# Interface mutations in a minibinder against a PEGA domain-containing protein

The binder covers a surface formed by loops and neighbouring strands on a PEGA domain-containing protein from Desulfuromonadia. This surface combines a hydrophobic patch with a more polar stretch, and it includes both acidic and basic side chains. The binder is a 67-residue miniprotein that meets it with two helices and a loop. No experimental measurements are involved: all structures and binding effects are computational predictions.

Target sequence: MEFFTCPCPETGDVMLDDKNLGPNRDAGGKLLTKQCNPGLHTVVLRFSDGRCCDPSSVKVRIRETDPILPMEVPFKCV

Starting binder sequence: SNSEDENSEEYQAISNAFIGKAEEILADGGDEELLSRLLDVASQQPDKYKKMYEKLKKIIEEGLAKS

The predicted pose of the binder on its target:
């Protein structure tokens, strides 16, 4: 079991292989740690207002993580 | 209470990751800052993991009480 975050200045929905895992940050702005199986995943940060992130999607191998050492998958809000 | 998720492979893998990390930190001196960070991450998990969070909290509290 692996762990990751999606740093971004704004809050969006974390998509993992087309599955919505909920927001990347809580109401207080704290990054939420997500979980996934080990291996290659496609991560997207999606906003309800239709803005695109940069990058629009990330294909990343997630491995060697733990709950307090998650992999960071950052996005820029454009 | 018991749930189907508690016996699932996914639930067990996540629970083992959190509990295993807590036991590792406790064995390596019981750093309260790291244990607090671990609990914070566990509290952020979906409600179906609430029982795991409560178990983790109890393990940490008992581990710290022994030091």
């Amino acid at each position: 079991m692996e762990f990751f975050t999606c740093p971004c200045p704004e809050t969006g929905d974390v998509m993992l292989d087309d599955k919505n895992l909920g927001p990347n940050r809580d109401a207080g702005g704290k990054l939420l740690t997500k979980q996934c199986n080990p291996g290659l995943h496609t991560v997207v940060l999606r906003f309800s207002d239709g803005r695109c992130c940069d990058p629009s999607s990330v294909k990343v191998r997630i491995r060697e993580t733990d709950p307090i050492l998650p992999m960071e998958v950052p996005f820029k809000c454009v | 209470s018991n749930s189907e998720d508690e016996n699932s492979e996914e639930y067990q893998a996540i629970s083992n990751a959190f509990i295993g990390k807590a036991e590792e930190i406790l064995a390596d001196g019981g750093d309260e800052e790291l244990l607090s960070r671990l609990l914070d991450v566990a509290s952020q998990q979906p409600d179906k993991y609430k029982k795991m969070y409560e178990k983790l909290k109890k393990i940490i509290e008992e581990g710290l009480a022994k030091s």

In helix 1 of the starting binder, Ala13 and Ile14 lie against target Met1, with Ile14 also reaching target Gln35. Binder Ala17 and Phe18 cover target Phe3, and binder Lys21 forms a salt bridge with target Asp66. In helix 2, binder Leu34, Arg37, Leu38 and Val41 line the target's Pro67–Ile68 loop, while binder Asp40 pairs with target Lys30. Binder Gln44 and Gln45 hydrogen-bond to the target's Thr33 backbone and Gln35, respectively.

Each candidate is built from, and compared with, the best design so far, called the parent sequence.

## Contacts around target Met1, Thr33 and Gln35

The first candidate carries A13G+I14F, and its predicted binding is on par with that of the parent sequence. Both helix 1 positions now only graze target Met1, and Phe14 lacks the contact that isoleucine makes with target Gln35. Binder Arg37 also comes away from target Ile68. These particular packing contacts appear to contribute little, and the parent sequence is retained.

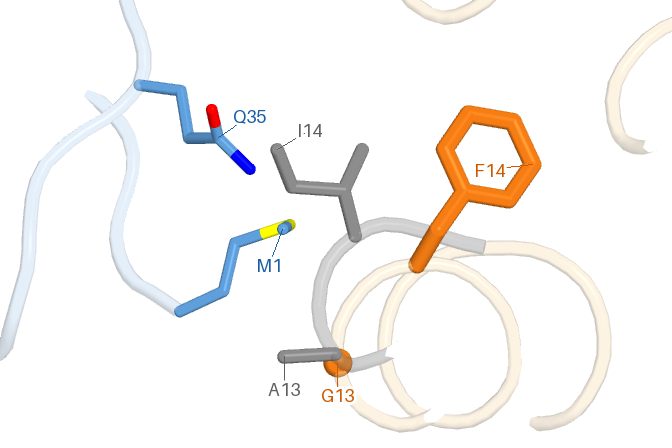
A13G+I14F is shown beside target Met1 and Gln35, with old side chains in gray, new ones in orange and target residues in blue. Dashes in these pictures mark polar contacts in a single prediction; the text goes by what most predictions agree on, which may be fewer bonds.

Judged against the parent sequence, the modelled hold of A13L+Q44M is neither firmer nor looser. Binder Leu13 rests on target Met1, as alanine does. In helix 2, Met44 gives up glutamine's contact with target Leu32 and its hydrogen bond to the Thr33 backbone, and lies against target Lys30 instead. New packing may offset the lost bond, but the two effects cannot be separated. Neither mutation is kept.

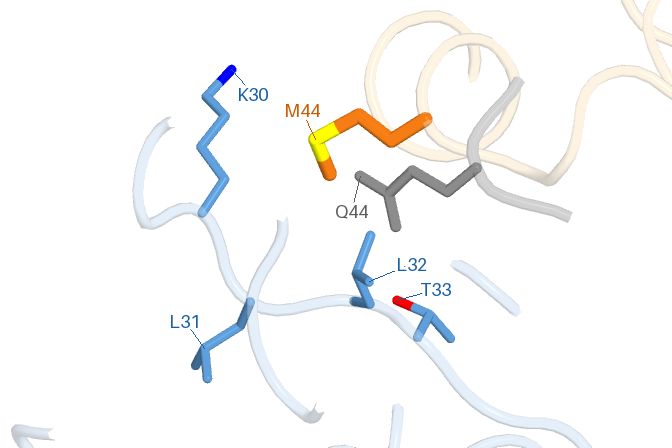
Q44M is shown with target Lys30, Leu31, Leu32 and Thr33.

Under E10D+V41Q, predicted affinity goes down. In the parent sequence, Glu10 of helix 1 only brushes target Met1, whereas Val41 sits against target Thr33 and Pro67. The candidate cannot be placed reliably on the target, so its contacts are unknown. A longer, polar side chain in valine's compact site is a plausible cause, although Asp10 may contribute.

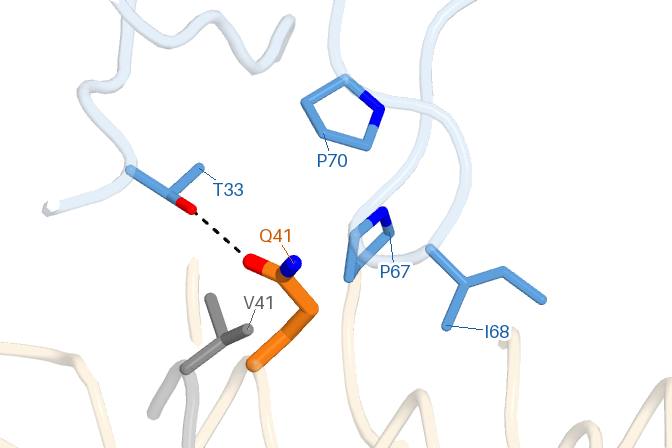
V41Q is shown among target Thr33, Pro67, Ile68 and Pro70.

Candidate I14T is predicted to be strongly affinity-enhancing. Threonine gives up isoleucine's packing on target Met1, but stays against target Gln35 and adds a hydrogen bond to it. Binder Tyr49, in a loop, now also packs against Gln35 and hydrogen-bonds to it, while binder Arg37 loses its packing on target Ile68. Threonine is branched like isoleucine but smaller, and it carries a hydroxyl, so it probably both partners the glutamine amide and leaves room for the tyrosine. This candidate becomes the parent sequence.

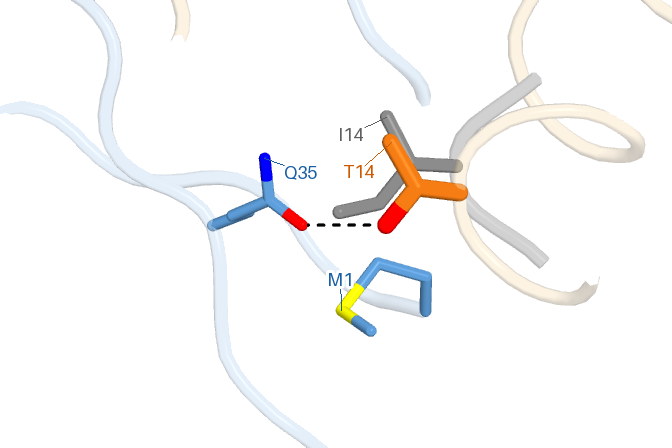
I14T is shown with target Met1 and Gln35.

The next candidate is T14K+F18V, and its computed binding is much weaker than that of the parent sequence. No dependable bound arrangement emerges. The mutations remove the hydroxyl that serves target Gln35 and the aromatic ring that spans target Phe3 and Pro67. Either loss could account for the result, since lysine is long and charged, and valine has much less reach than phenylalanine.

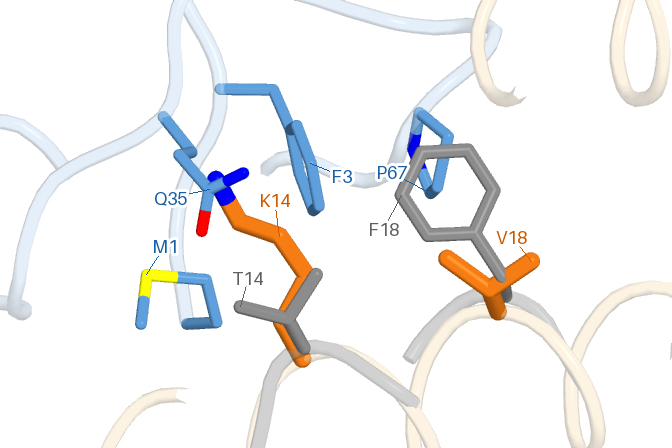
T14K+F18V is laid onto the pose of the parent sequence, with target Met1, Phe3, Gln35 and Pro67.

## The target's Asp66–Ile68 loop and Lys30–Gln35 stretch

Relative to the parent sequence, L34I has a predicted hold that is neither tighter nor looser. Binder Leu34 packs against target Ile68, whereas its isomer makes only a glancing contact. Nearby, binder Arg37 gains a hydrogen bond to the Ile68 backbone, which may compensate. The mutation is not carried forward.

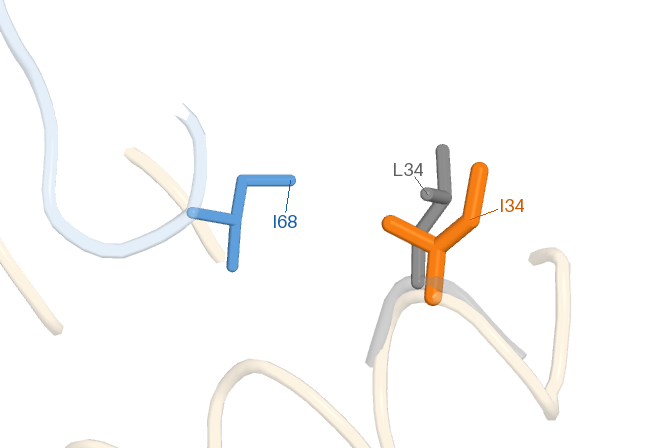
L34I is shown next to target Ile68.

With Q45E, computed affinity for the target falls. In the parent sequence, loop residue Gln45 hydrogen-bonds to target Gln35 and the Thr33 backbone. Glutamate loses these bonds and scarcely reaches Gln35, and binder Tyr49 disengages from that residue too. Glutamate has nearly the shape of glutamine but is charged and cannot donate a hydrogen bond, which suggests that the neutral amide is what suits this site.

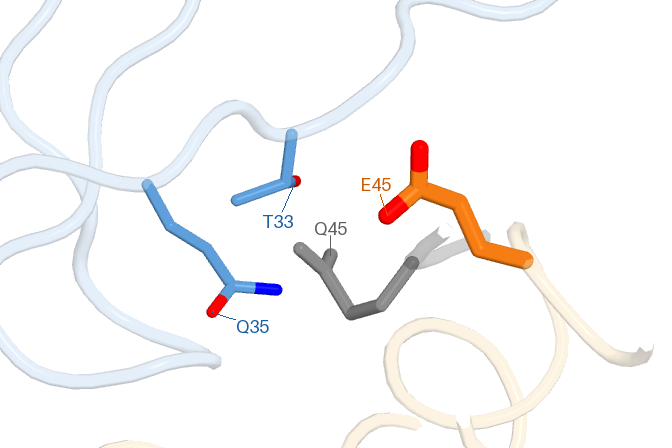
Q45E is shown with target Thr33 and Gln35.

Candidate K21H is classed by the prediction as strongly affinity-lowering. Histidine still lies against target Asp66 and Ile68, but lysine's salt bridge to Asp66 is gone, as is the hydrogen bond from binder Tyr49 to target Gln35. Histidine is shorter and mostly uncharged at neutral pH, and its packing seems a poor substitute for the charge pair.

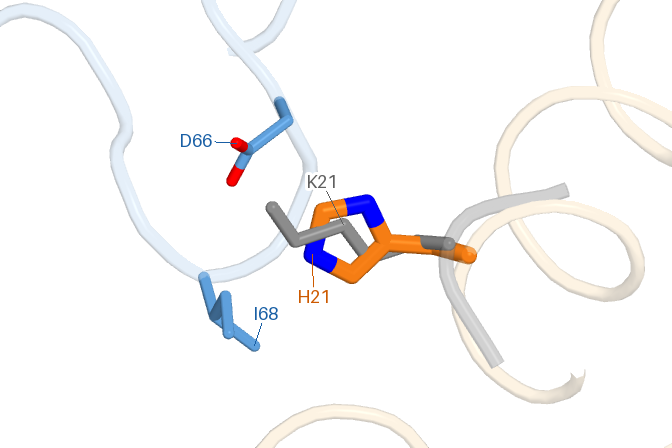
K21H is shown with target Asp66 and Ile68.

For Q44F, modelled binding is far weaker than that of the parent sequence. The ring settles on target Lys30, abandoning glutamine's packing on Leu32 and its bond to the Thr33 backbone, and binder Tyr49 loses its grip on target Gln35. Methionine makes the same local exchange without net cost, but alongside A13L and before Tyr49 is engaged. The penalty here may therefore owe more to ring bulk or the disturbance at Gln35 than to the backbone bond alone.

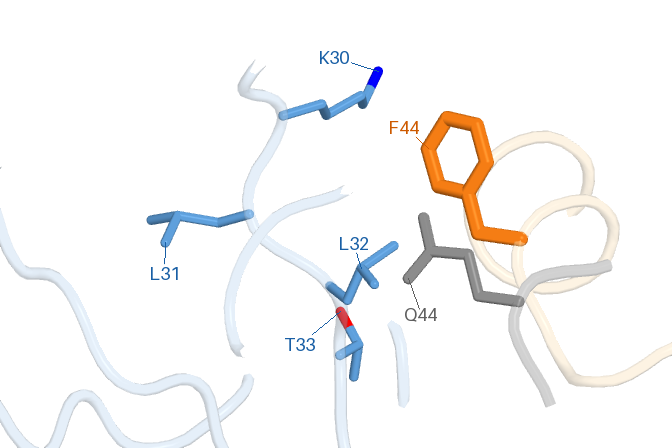
Q44F is shown with target Lys30, Leu31, Leu32 and Thr33.

The L38M candidate is expected to hold the target about as firmly as the parent sequence does. Methionine covers target Pro67 and Ile68 just as leucine does, so this helix 2 site appears to accept either hydrophobic chain. Binder Arg37 gains packing on Ile68 and a bond to its backbone, with no evident net benefit. Leucine stays.

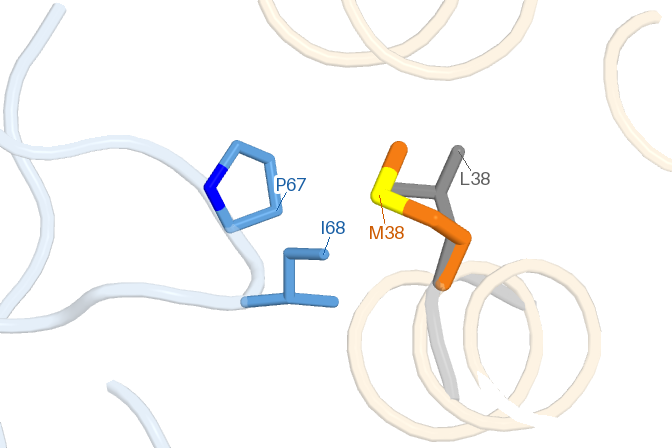
L38M is shown against target Pro67 and Ile68.

## Helix 1 opposite the target's N-terminal residues

Under A13F+S67Q, predicted affinity goes up. Binder Phe13 meets target Met1, as alanine does, but offers a broad aromatic face of the kind that often pairs well with methionine. Position 67, at the binder's C terminus, has no lasting target contact as either serine or glutamine. The contacts point toward Phe13, although no candidate tests either mutation alone. Both join I14T in the parent sequence.

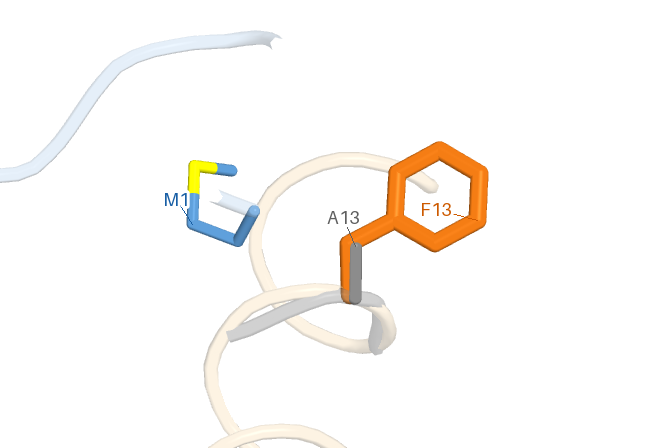
A13F is shown beside target Met1.

Candidate T14M is computed to be sharply affinity-lowering. Methionine packs against target Phe3 and Gln35 but loses threonine's hydrogen bond. Binder Tyr49 also leaves Gln35, and binder Gln45 loses its bond to the target Thr33 backbone. As with isoleucine and phenylalanine, a larger nonpolar residue at position 14 coincides with a disengaged Tyr49, supporting the inference that small size and polarity matter here.

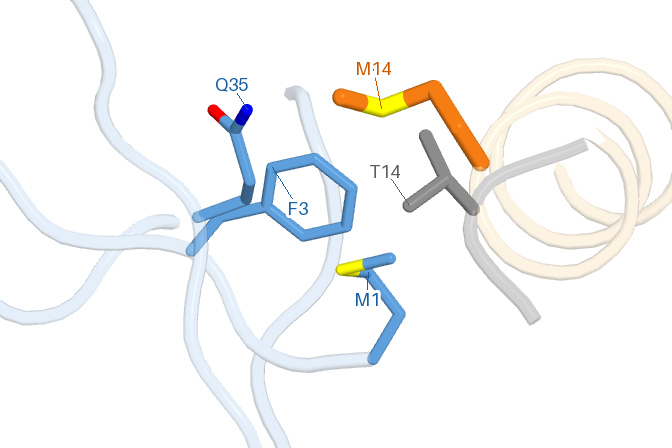
T14M is shown with target Met1, Phe3 and Gln35.

## The rim of target Ile68 and the binder loop after helix 2

The candidate assessed next is R37M+V41I, whose predicted binding is much weaker than that of the parent sequence. Binder Met37 packs against target Ile68, which arginine only skims. Binder Ile41 keeps valine's contacts with target Thr33 and Pro67 and also reaches Ile68, while binder Gln45 gains packing on target Gln35. These added contacts do not explain the decline; crowding or the loss of arginine's charge is possible.

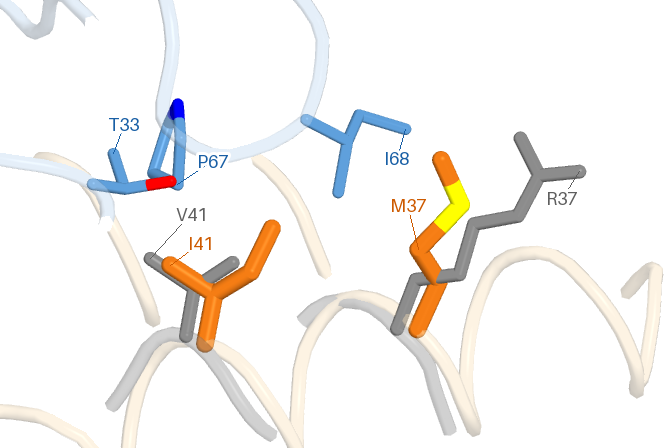
R37M+V41I is shown with target Thr33, Pro67 and Ile68.

Compared with the parent sequence, L34K+Y49M has a far looser modelled hold. Binder Lys34 still contacts target Ile68, though it brings a charge near a hydrophobic side chain. Binder Met49 makes no stable contact in place of tyrosine's packing and hydrogen bond at target Gln35, and binder Gln45 loses its bond to the target Thr33 backbone. Losing the tyrosine is a likely cause, but the lysine may share responsibility.

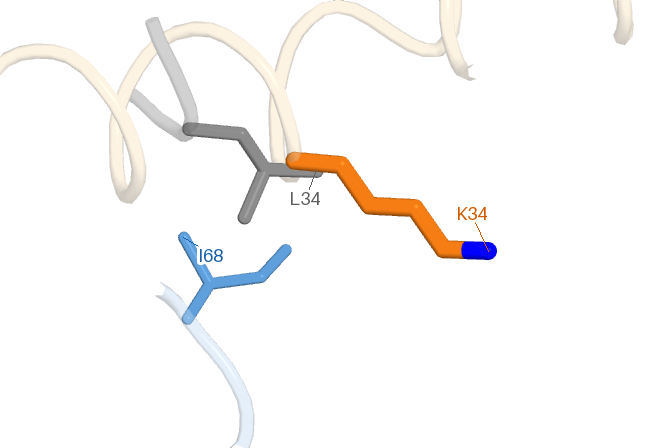
L34K is shown next to target Ile68.

With V41M+Q45Y, expected affinity drops steeply. The bound position is too uncertain for new contacts to be assigned. Both mutations enlarge binder side chains: one where Val41 fits against target Thr33 and Pro67, the other where Gln45 bonds to target Thr33 and Gln35. Excess bulk and the loss of the amide are both plausible reasons.

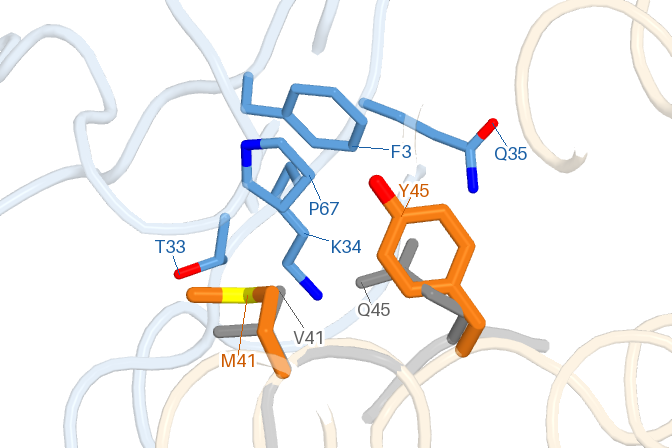
V41M+Q45Y is laid onto the pose of the parent sequence, with target Phe3, Thr33, Lys34, Gln35 and Pro67.

Candidate K21R+V41I is predicted to be affinity-lowering. Binder Arg21 preserves the salt bridge to target Asp66 and the contact with Ile68, but no longer packs against Asp66. Binder Ile41 again extends to target Ile68. V41I is shared with an earlier unfavorable pair, which suggests that even an extra methyl group is unwelcome, although it is never tested alone.

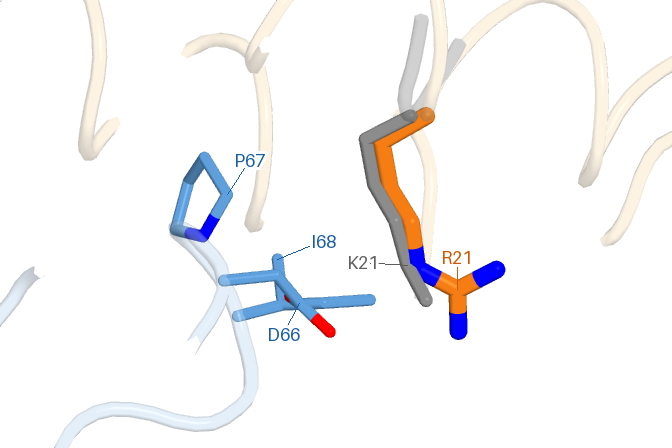
K21R is shown with target Asp66, Pro67 and Ile68.

In the case of Y49N, computed binding is much weaker than that of the parent sequence. Asparagine still hydrogen-bonds to target Gln35, but the packing supplied by the tyrosine ring disappears. Binder Gln45 gains packing on Gln35 without making up the difference. A hydrogen bond alone thus seems insufficient at position 49, where the ring's surface and reach probably matter too.

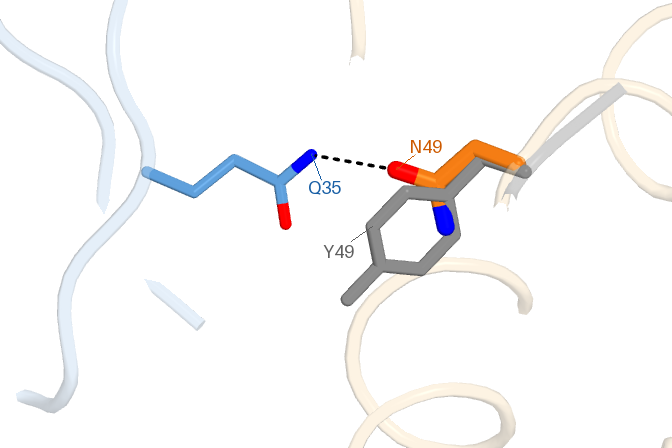
Y49N is shown beside target Gln35.

Judged against the parent sequence, the predicted hold of Q44I is far looser. The candidate yields no trustworthy placement on the target. Isoleucine cannot reproduce the side-chain hydrogen bond from binder Gln44 to the target Thr33 backbone. Its branched shape may also fit less readily near target Leu32 than the flexible chains of glutamine or methionine.

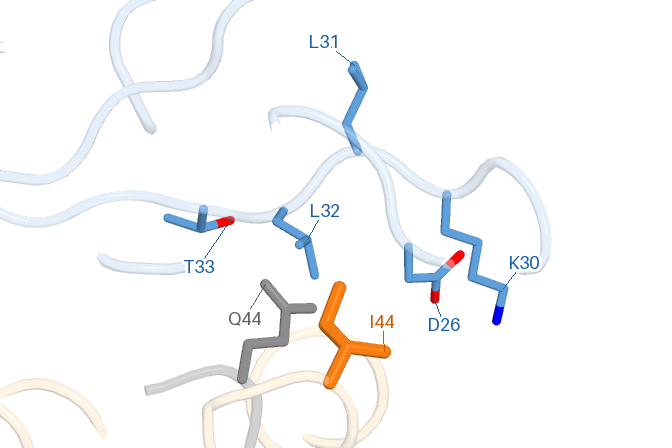
Q44I is shown with target Asp26, Lys30, Leu31, Leu32 and Thr33.

## The interface as a whole

The best design overall carries A13F+I14T+S67Q. It is predicted to bind much more strongly than the starting binder, and its interface is modelled with confidence.

Final binder sequence: SNSEDENSEEYQFTSNAFIGKAEEILADGGDEELLSRLLDVASQQPDKYKKMYEKLKKIIEEGLAKQ

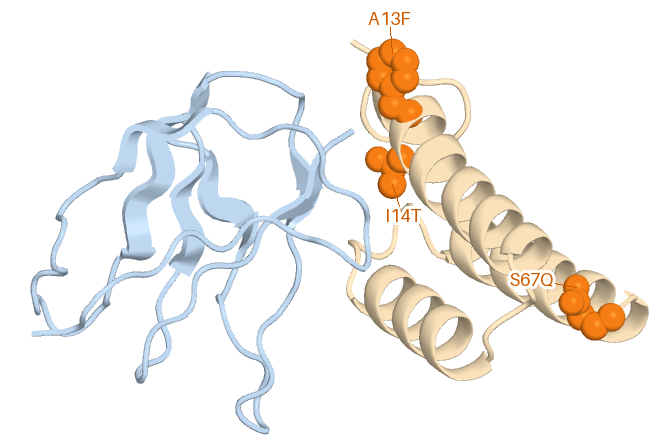
The final complex is shown with the target in pale blue, the binder in pale orange and the side chains of A13F+I14T+S67Q as orange spheres.

The predictions favor a binder that surrounds target Gln35 with neutral hydrogen-bonding partners: a small hydroxyl-bearing residue at position 14, an amide at 45, and a tyrosine at 49 that packs as well as bonds. These contacts appear coupled, since mutations at one position often disturb another. Alongside them, binder Gln44 engages the target Thr33 backbone, and a long, positive side chain at 21, preferably lysine, pairs with target Asp66. Binder Asp40 pairs with target Lys30, though its contribution is untested.

On the hydrophobic patch, the favored design places Ala17 and Phe18 over target Phe3, and Leu34, Leu38 and a compact Val41 around target Pro67 and Ile68. Isoleucine at 34 and methionine at 38 are tolerated, and an aromatic residue at 13 probably helps against target Met1.

The predictions disfavor larger nonpolar residues at binder position 14, histidine at 21, aromatic or β-branched residues at 44, a negative charge at 45 and removal of the ring at 49. Enlarging position 41 also looks unfavorable, although that evidence comes only from paired mutations. Across this surface, extra packing does not reliably improve predicted binding, especially when it comes at the expense of the network around target Gln35.